Mutations at the interface of a nanobody and a nucleic acid ligase

The target, an actinomycete 3'-phosphate/5'-hydroxy nucleic acid ligase: METDSLPVRLPGARADTLMWARVEDVEQQALDQLRNISRLPWVHGLRVMPDVHLGKGATVGSVVAMRNAVSPAAVGVDIGCGMQAVRTSLTTADLPDDLHALRLAVEKAIPVGFSAHKSMPDVRRLGLNHGRFAGWDRFWERFGALHDDVQDRERKAKQQMGSLGGGNHFLELTSDDEGQVWLMLHSGSRNIGKEIAERHIYKAKGLDHNLGLPDRDLAVFLAGTAEMDAYLSDLYWAQEYAARNRAVMRTSVSNETLGKRSKGGLPAG

The starting nanobody: QVQLQESGGGLVQPGGSLRLSCAASGTIANIFLLGWYRQAPGKERELVASINNEGRALYAESVEGRFTISRDNVKNTLYLQMNSLKPEDTAMYYCRDFTSGSWGQGTQVTVSS

A model of the two together, with the target as the first chain:
Amino acid sequence: METDSLPVRLPGARADTLMWARVEDVEQQALDQLRNISRLPWVHGLRVMPDVHLGKGATVGSVVAMRNAVSPAAVGVDIGCGMQAVRTSLTTADLPDDLHALRLAVEKAIPVGFSAHKSMPDVRRLGLNHGRFAGWDRFWERFGALHDDVQDRERKAKQQMGSLGGGNHFLELTSDDEGQVWLMLHSGSRNIGKEIAERHIYKAKGLDHNLGLPDRDLAVFLAGTAEMDAYLSDLYWAQEYAARNRAVMRTSVSNETLGKRSKGGLPAG
Amino acid sequence: QVQLQESGGGLVQPGGSLRLSCAASGTIANIFLLGWYRQAPGKERELVASINNEGRALYAESVEGRFTISRDNVKNTLYLQMNSLKPEDTAMYYCRDFTSGSWGQGTQVTVSS
């Protein structure tokens, strides 16, 4: 009879805290963490999912709505991580019976894990010097404006352009119900994105409005401040890096696997 | 640019009370976050309390329950009511606008028998 009252408001919270879990079913330490987060001057509201439990910094299963603030730890270290689906010219009828050679061609084109290129791929040869991804010189010139402590990373960032990394990143071929072959790509900003994020997380933890927080992983930048502007500028660069990284990988795979019709590659479907 | 000026410091016995004021040269209604800091001799400056433009306040653990921050957006003044003062509260107290990064000049609070 008491089961029809979700969501409920968390008693003792300052910011509007709605829960899709009953208060009695949530461990006390998680409830206390939610209450503490709800007191922060930049927290506008909390939304709490049924899987709620004590977390590091923010409560696991919570969405924290902030005003005039951004938490670089909550944004995370894999800046610009995203998924892309690319429709190929192939159908399942175009695929060889044994996909081993196709897999090897993909693996040859795209470094994975710790691997990187010897030097940045030639973006003009890939045809990426026009359209959406024009302006590579200006993009790299902006590297000098990034956080001071990443300035020694430019060569590594160039070597990792067009590489997949590890973890939950992937590149795979799939087919749909009509036999259309798709390239699925999940990737981010590589080492440079992580280094940028970590430096700004460290910076935020040292800012005066964050000193004395019960959990330093809750540290934020405030809107209208120079340190927020610097973080956002670096964040946007790393997001563009991630998008360019995906474009290089996509084009490199297409050139090595899907063939050039005039060069005897795989047939267009 | 808003200029900030503290007042209300002084000498007080342990267990006493003081009310600090921070007068602003302009409107504070749209300043999102204001706060009070203190710096004891030989120590780093530390946050005492902050308050947003809707009156939502955060306190350092060492002062919670004893200090109350408030703001009057009509008079453009930030306040710190300090009760049950301890010798450990002895410090120079500063107000701050977190958006502009502006600081006041400071007002001395001394808690001594």

The site is mostly loops. The binder's CDR1 and CDR2 meet the target around Pro41, Trp42 and Arg67, while CDR3 and part of the framework lie against helical Asp208 and His209. Residues are numbered sequentially along each chain, without an antibody scheme.

All structures and outcomes here are computed, not measured. Each candidate carries one binder mutation and is compared with the parent sequence, the best design so far.

1. Phe32 to Met changes a CDR1 ring that rests on the target's Trp42 and Asn68. The binder is now predicted to bind far less readily. No reliable pose emerges, suggesting that a flexible chain cannot replace the flat aromatic face.

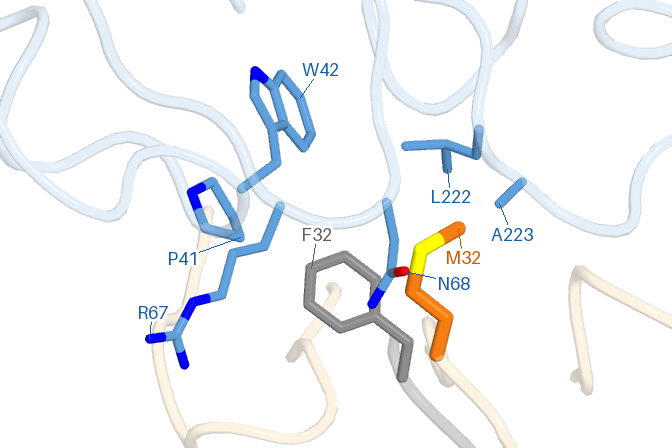
Phe32 to Met near Trp42 and Asn68, with the old side chain gray, the new one orange and target residues blue. Each close-up shows one of several predicted models, with close polar atoms joined by dashes; only those that persist from model to model count as bonds in the text.

2. Glu54 to Leu replaces a CDR2 acid that forms a salt bridge with the target's Arg67. On this prediction, binding would be much weaker. The model cannot place the binder with confidence, presumably because leucine offers the arginine no countercharge.

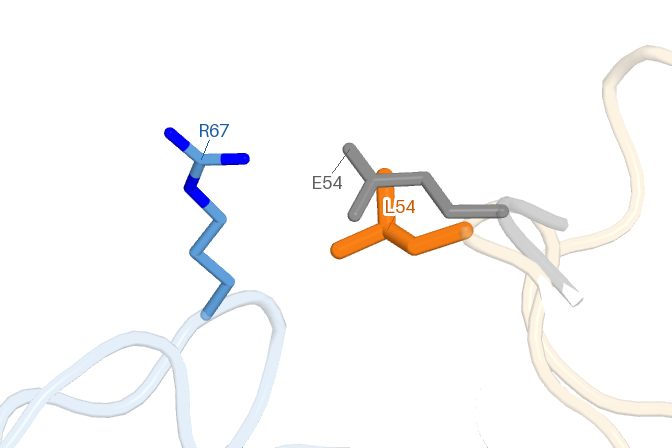
Glu54 to Leu, laid onto the parent pose beside the target's Arg67.

3. Leu58 to Ala shortens a CDR2 side chain lying against the target's Leu40 and Pro41. The modelled complex is likely far looser than the parent's. It has no settled pose; a methyl group probably leaves this hydrophobic patch uncovered.

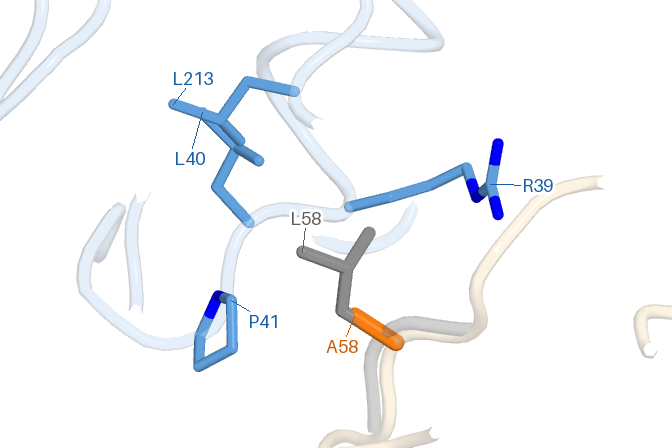
Leu58 to Ala, laid onto the parent pose near the target's Leu40 and Pro41.

4. Consider Glu54 to Asn, which puts a neutral amide in place of the acid paired with the target's Arg67. Predicted binding worsens sharply. Again no dependable pose appears, so polarity without charge seems insufficient here.

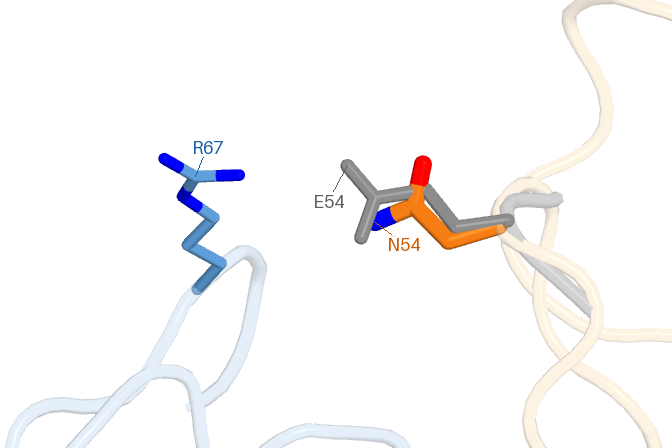
Glu54 to Asn, laid onto the parent pose next to the target's Arg67.

5. Asn53 to Asp alters a CDR2 residue with no consistent target contact. Relative to the parent sequence, it is predicted to favor complex formation. Asp53 joins Glu54 in bridging to the target's Arg67, and the added charge on a side chain of similar shape likely explains the gain. The binder's Phe32 also reaches Arg67, while Phe98 slips off the target's Asp208. This candidate becomes the parent sequence.

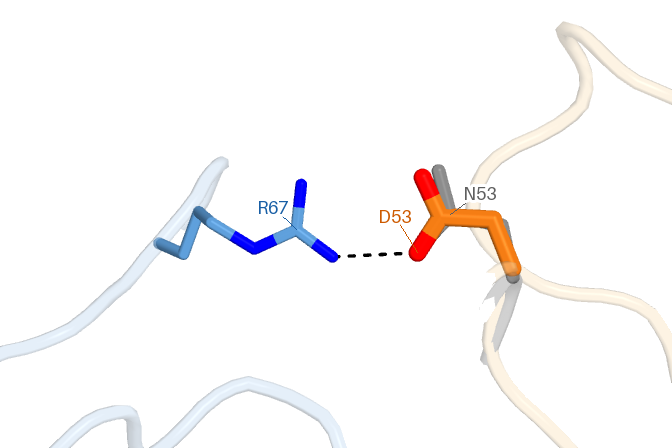
Asn53 to Asp, shown with the target's Arg67.

6. Phe32 to Tyr adds a hydroxyl to the ring now touching the target's Trp42, Arg67 and Asn68. This variant is expected to be a much weaker binder than the parent. No convincing pose results, perhaps because the hydroxyl finds neither room nor a partner.

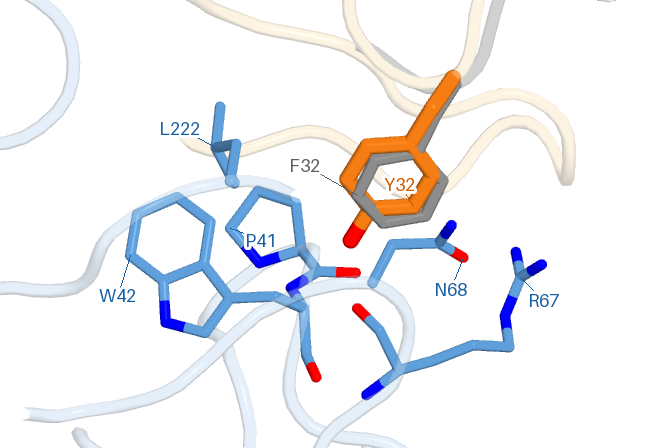
Phe32 to Tyr, laid onto the parent pose among the target's Trp42, Arg67 and Asn68.

7. Asp53 to Tyr exchanges an acid bridged to the target's Arg67 for an aromatic ring. The binder now engages the target far less readily in the model. Its position is uncertain. Since neutral asparagine allowed a pose, bulk probably contributes alongside the lost charge.

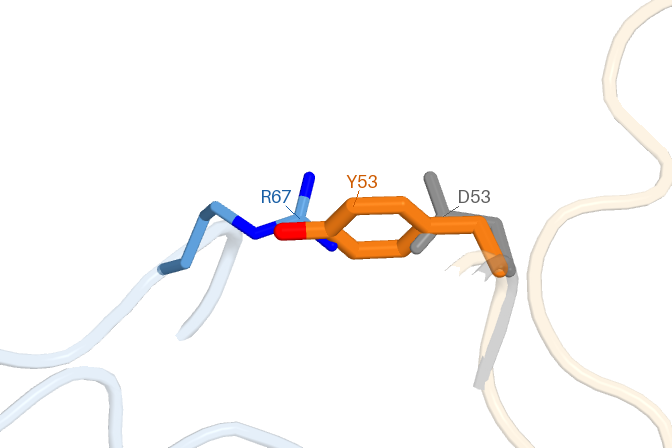
Asp53 to Tyr, laid onto the parent pose by the target's Arg67.

8. Gly101 to Lys adds a side chain at a CDR3 position that has no steady hold on the target. By this prediction, binding would be stronger. Lys101 forms a salt bridge with the target's helical Glu227, plausibly anchoring the loop. Elsewhere, the binder's Phe32 meets the target's Leu222, and Asp208 gains a hydrogen bond from the binder's Tyr37 and renewed packing from Phe98. Lys101 is carried forward with Asp53.

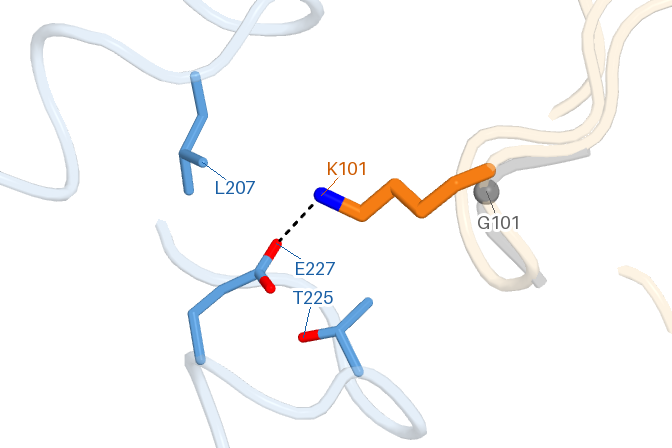
Gly101 to Lys, with the target's Leu207, Thr225 and Glu227.

9. Leu33 to Ile moves the branch point of a CDR1 side chain that sits on the target's Pro41 and Trp42. The computed complex is likely much looser than with the parent. There is no trustworthy pose to explain this, though branching near the backbone may spoil a close fit.

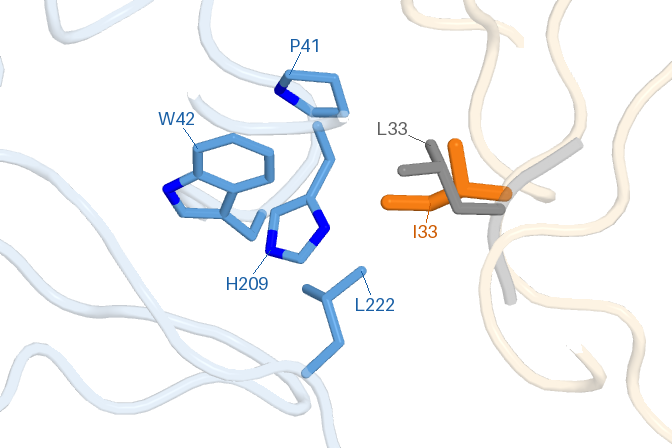
Leu33 to Ile, with the target's Pro41, Trp42, His209 and Leu222.

10. Take Arg96 to Ile, which replaces a CDR3 residue salt-bridged to the target's Asp208. It improves predicted binding. Ile96 only grazes Asp208, but the binder's Leu33 now contacts the target's His209, and its framework Leu47 meets Gly212. The binder's Tyr37 loses its recently gained hydrogen bond, its Arg56 leaves the target's Ala15, and its Glu64 no longer bridges to Arg39. These contacts do not clearly explain the gain; a smaller side chain may let the surfaces settle differently. Ile96 joins the parent sequence.

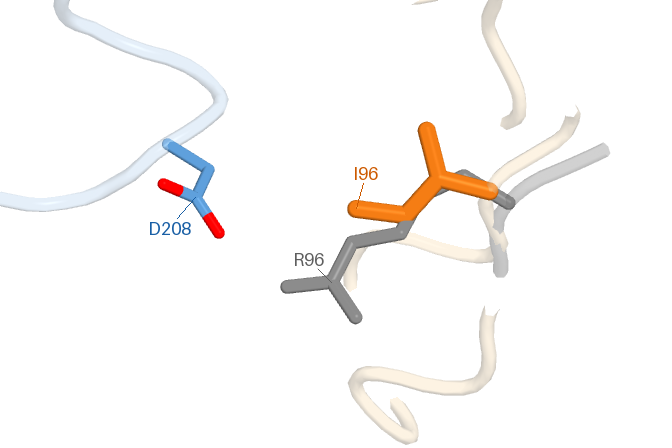
Arg96 to Ile beside the target's Asp208.

11. Phe98 to Arg puts a positive charge in place of a CDR3 ring packed against the target's Asp208 and His209. Compared with the parent, it seems to strongly disfavor complex formation in the model. No clear pose is found, so the nearby acid apparently cannot compensate for losing the ring.

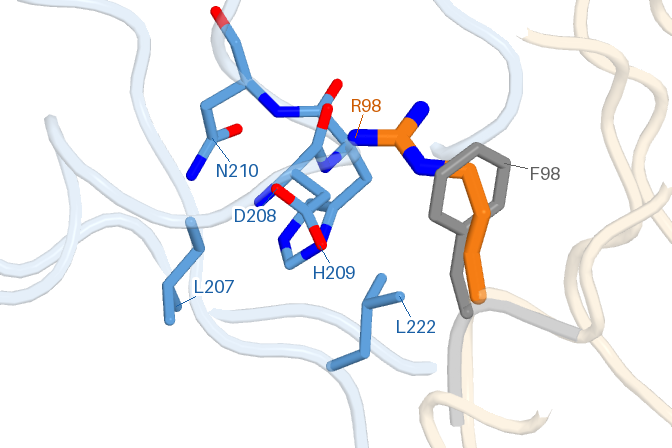
Phe98 to Arg, laid onto the parent pose near the target's Asp208 and His209.

12. Phe32 to Trp enlarges the ring that contacts the target's Trp42, Arg67, Asn68 and Leu222. This variant is a weaker predicted binder than the parent. Trp32 keeps Trp42 and Asn68 but loses Arg67 and Leu222, and the binder's Leu33 comes away from His209. Together with methionine and tyrosine, this suggests a site closely matched to an unsubstituted phenyl ring.

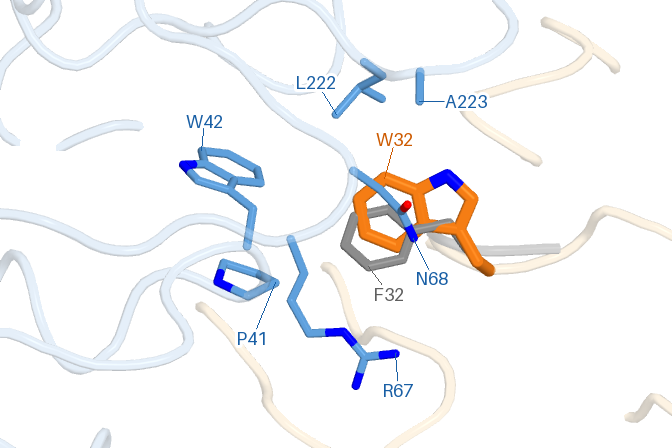
Phe32 to Trp among the target's Trp42, Arg67, Asn68 and Leu222.

13. Leu58 to Asn brings an amide to the position covering the target's Leu40 and Pro41. The binder is now expected to bind much less readily. As with alanine, the pose is unresolved, implying a need for both reach and hydrophobic character.

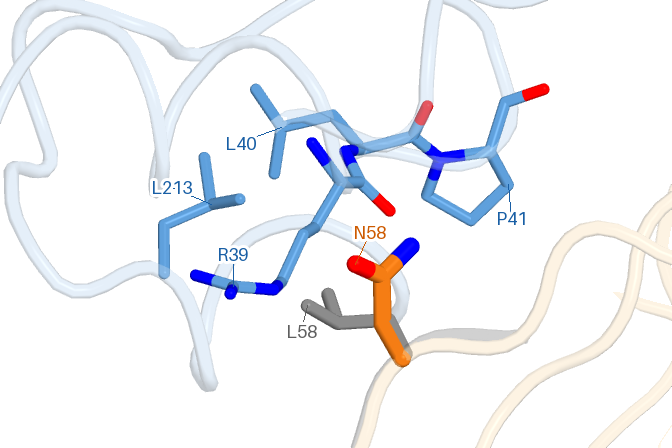
Leu58 to Asn, laid onto the parent pose facing the target's Leu40 and Pro41.

14. Phe98 to Leu swaps the ring on the target's Asp208 and His209 for an aliphatic group. On this prediction, binding would be far weaker. No reliable arrangement emerges. Neither leucine nor arginine substitutes, so the aromatic face itself probably matters.

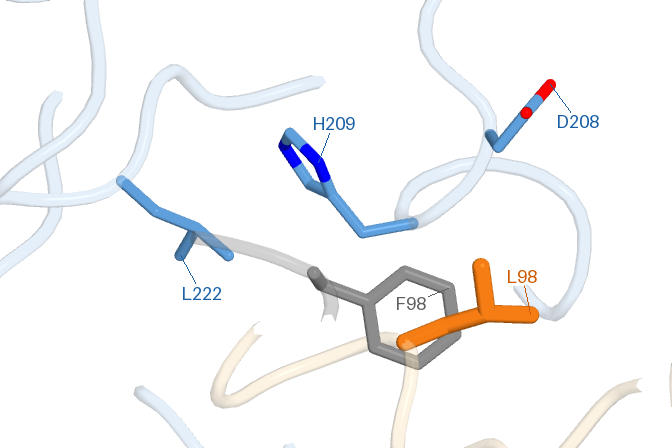
Phe98 to Leu, with the target's Asp208, His209 and Leu222.

15. Glu54 to Asp shortens one of the acids paired with the target's Arg67. The modelled complex is likely about as tight as the parent's. The salt bridge survives, although the binder's Leu47 loses touch with the target's Gly212. Set against leucine and asparagine, this suggests that charge matters more than length. The parent keeps Glu54.

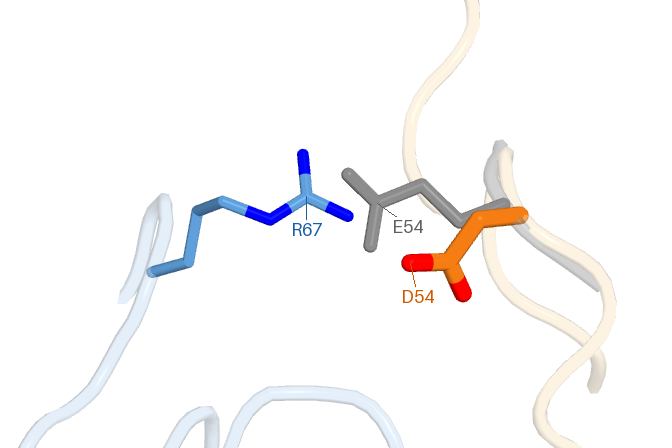
Glu54 to Asp next to the target's Arg67.

16. Consider Asp53 to Trp, which replaces the other acid on the target's Arg67 with an indole. Predicted binding falls steeply. The binder has no well-defined pose, probably reflecting the same added bulk and lost charge as with tyrosine.

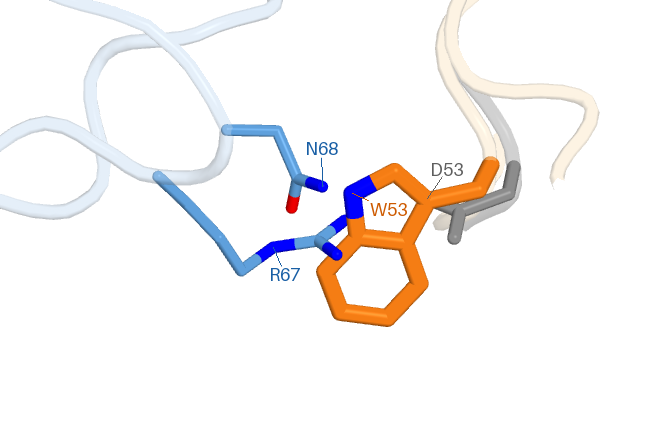
Asp53 to Trp, laid onto the parent pose near the target's Arg67 and Asn68.

The best design combines Asn53 to Asp, Gly101 to Lys and Arg96 to Ile. It is predicted to bind far better than the starting nanobody, with a confidently modelled interface.

Its sequence is: QVQLQESGGGLVQPGGSLRLSCAASGTIANIFLLGWYRQAPGKERELVASINDEGRALYAESVEGRFTISRDNVKNTLYLQMNSLKPEDTAMYYCIDFTSKSWGQGTQVTVSS

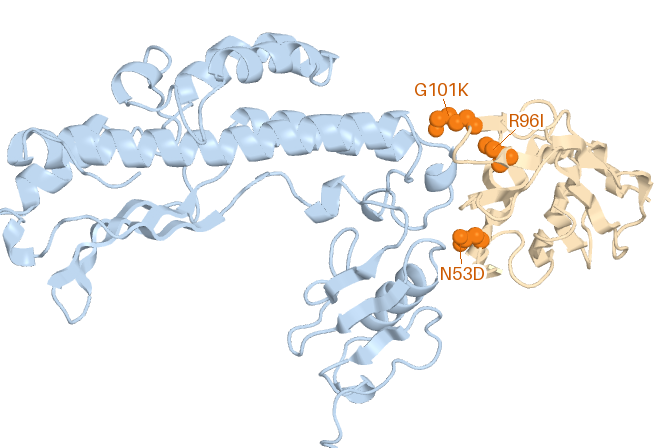
The final complex, with the target pale blue, the binder pale orange and the side chains changed from the start as orange spheres.

For this target, the predictions favor closely fitted hydrophobic side chains supported by complementary charges. The binder's Phe32 suits the target's Trp42, Arg67, Asn68 and Leu222, and its Phe98 suits Asp208 and His209. Leucine is preferred at binder position 33, against the target's Pro41, Trp42, His209 and Leu222, and at 58, against Leu40 and Pro41. Even conservative substitutions among these residues lower predicted binding.

The target's Arg67 is best served by aspartate at binder position 53 and either acid at 54, and its Glu227 by lysine at 101. Isoleucine is favored over arginine at 96, so not every salt bridge needs preserving; in the final model, the target's Asp208 pairs with the binder's framework Arg45. The predictions argue against large aromatics at 53, neutral residues at 54, small or polar residues at 58, isoleucine at 33, and giving up phenylalanine at 32 or 98.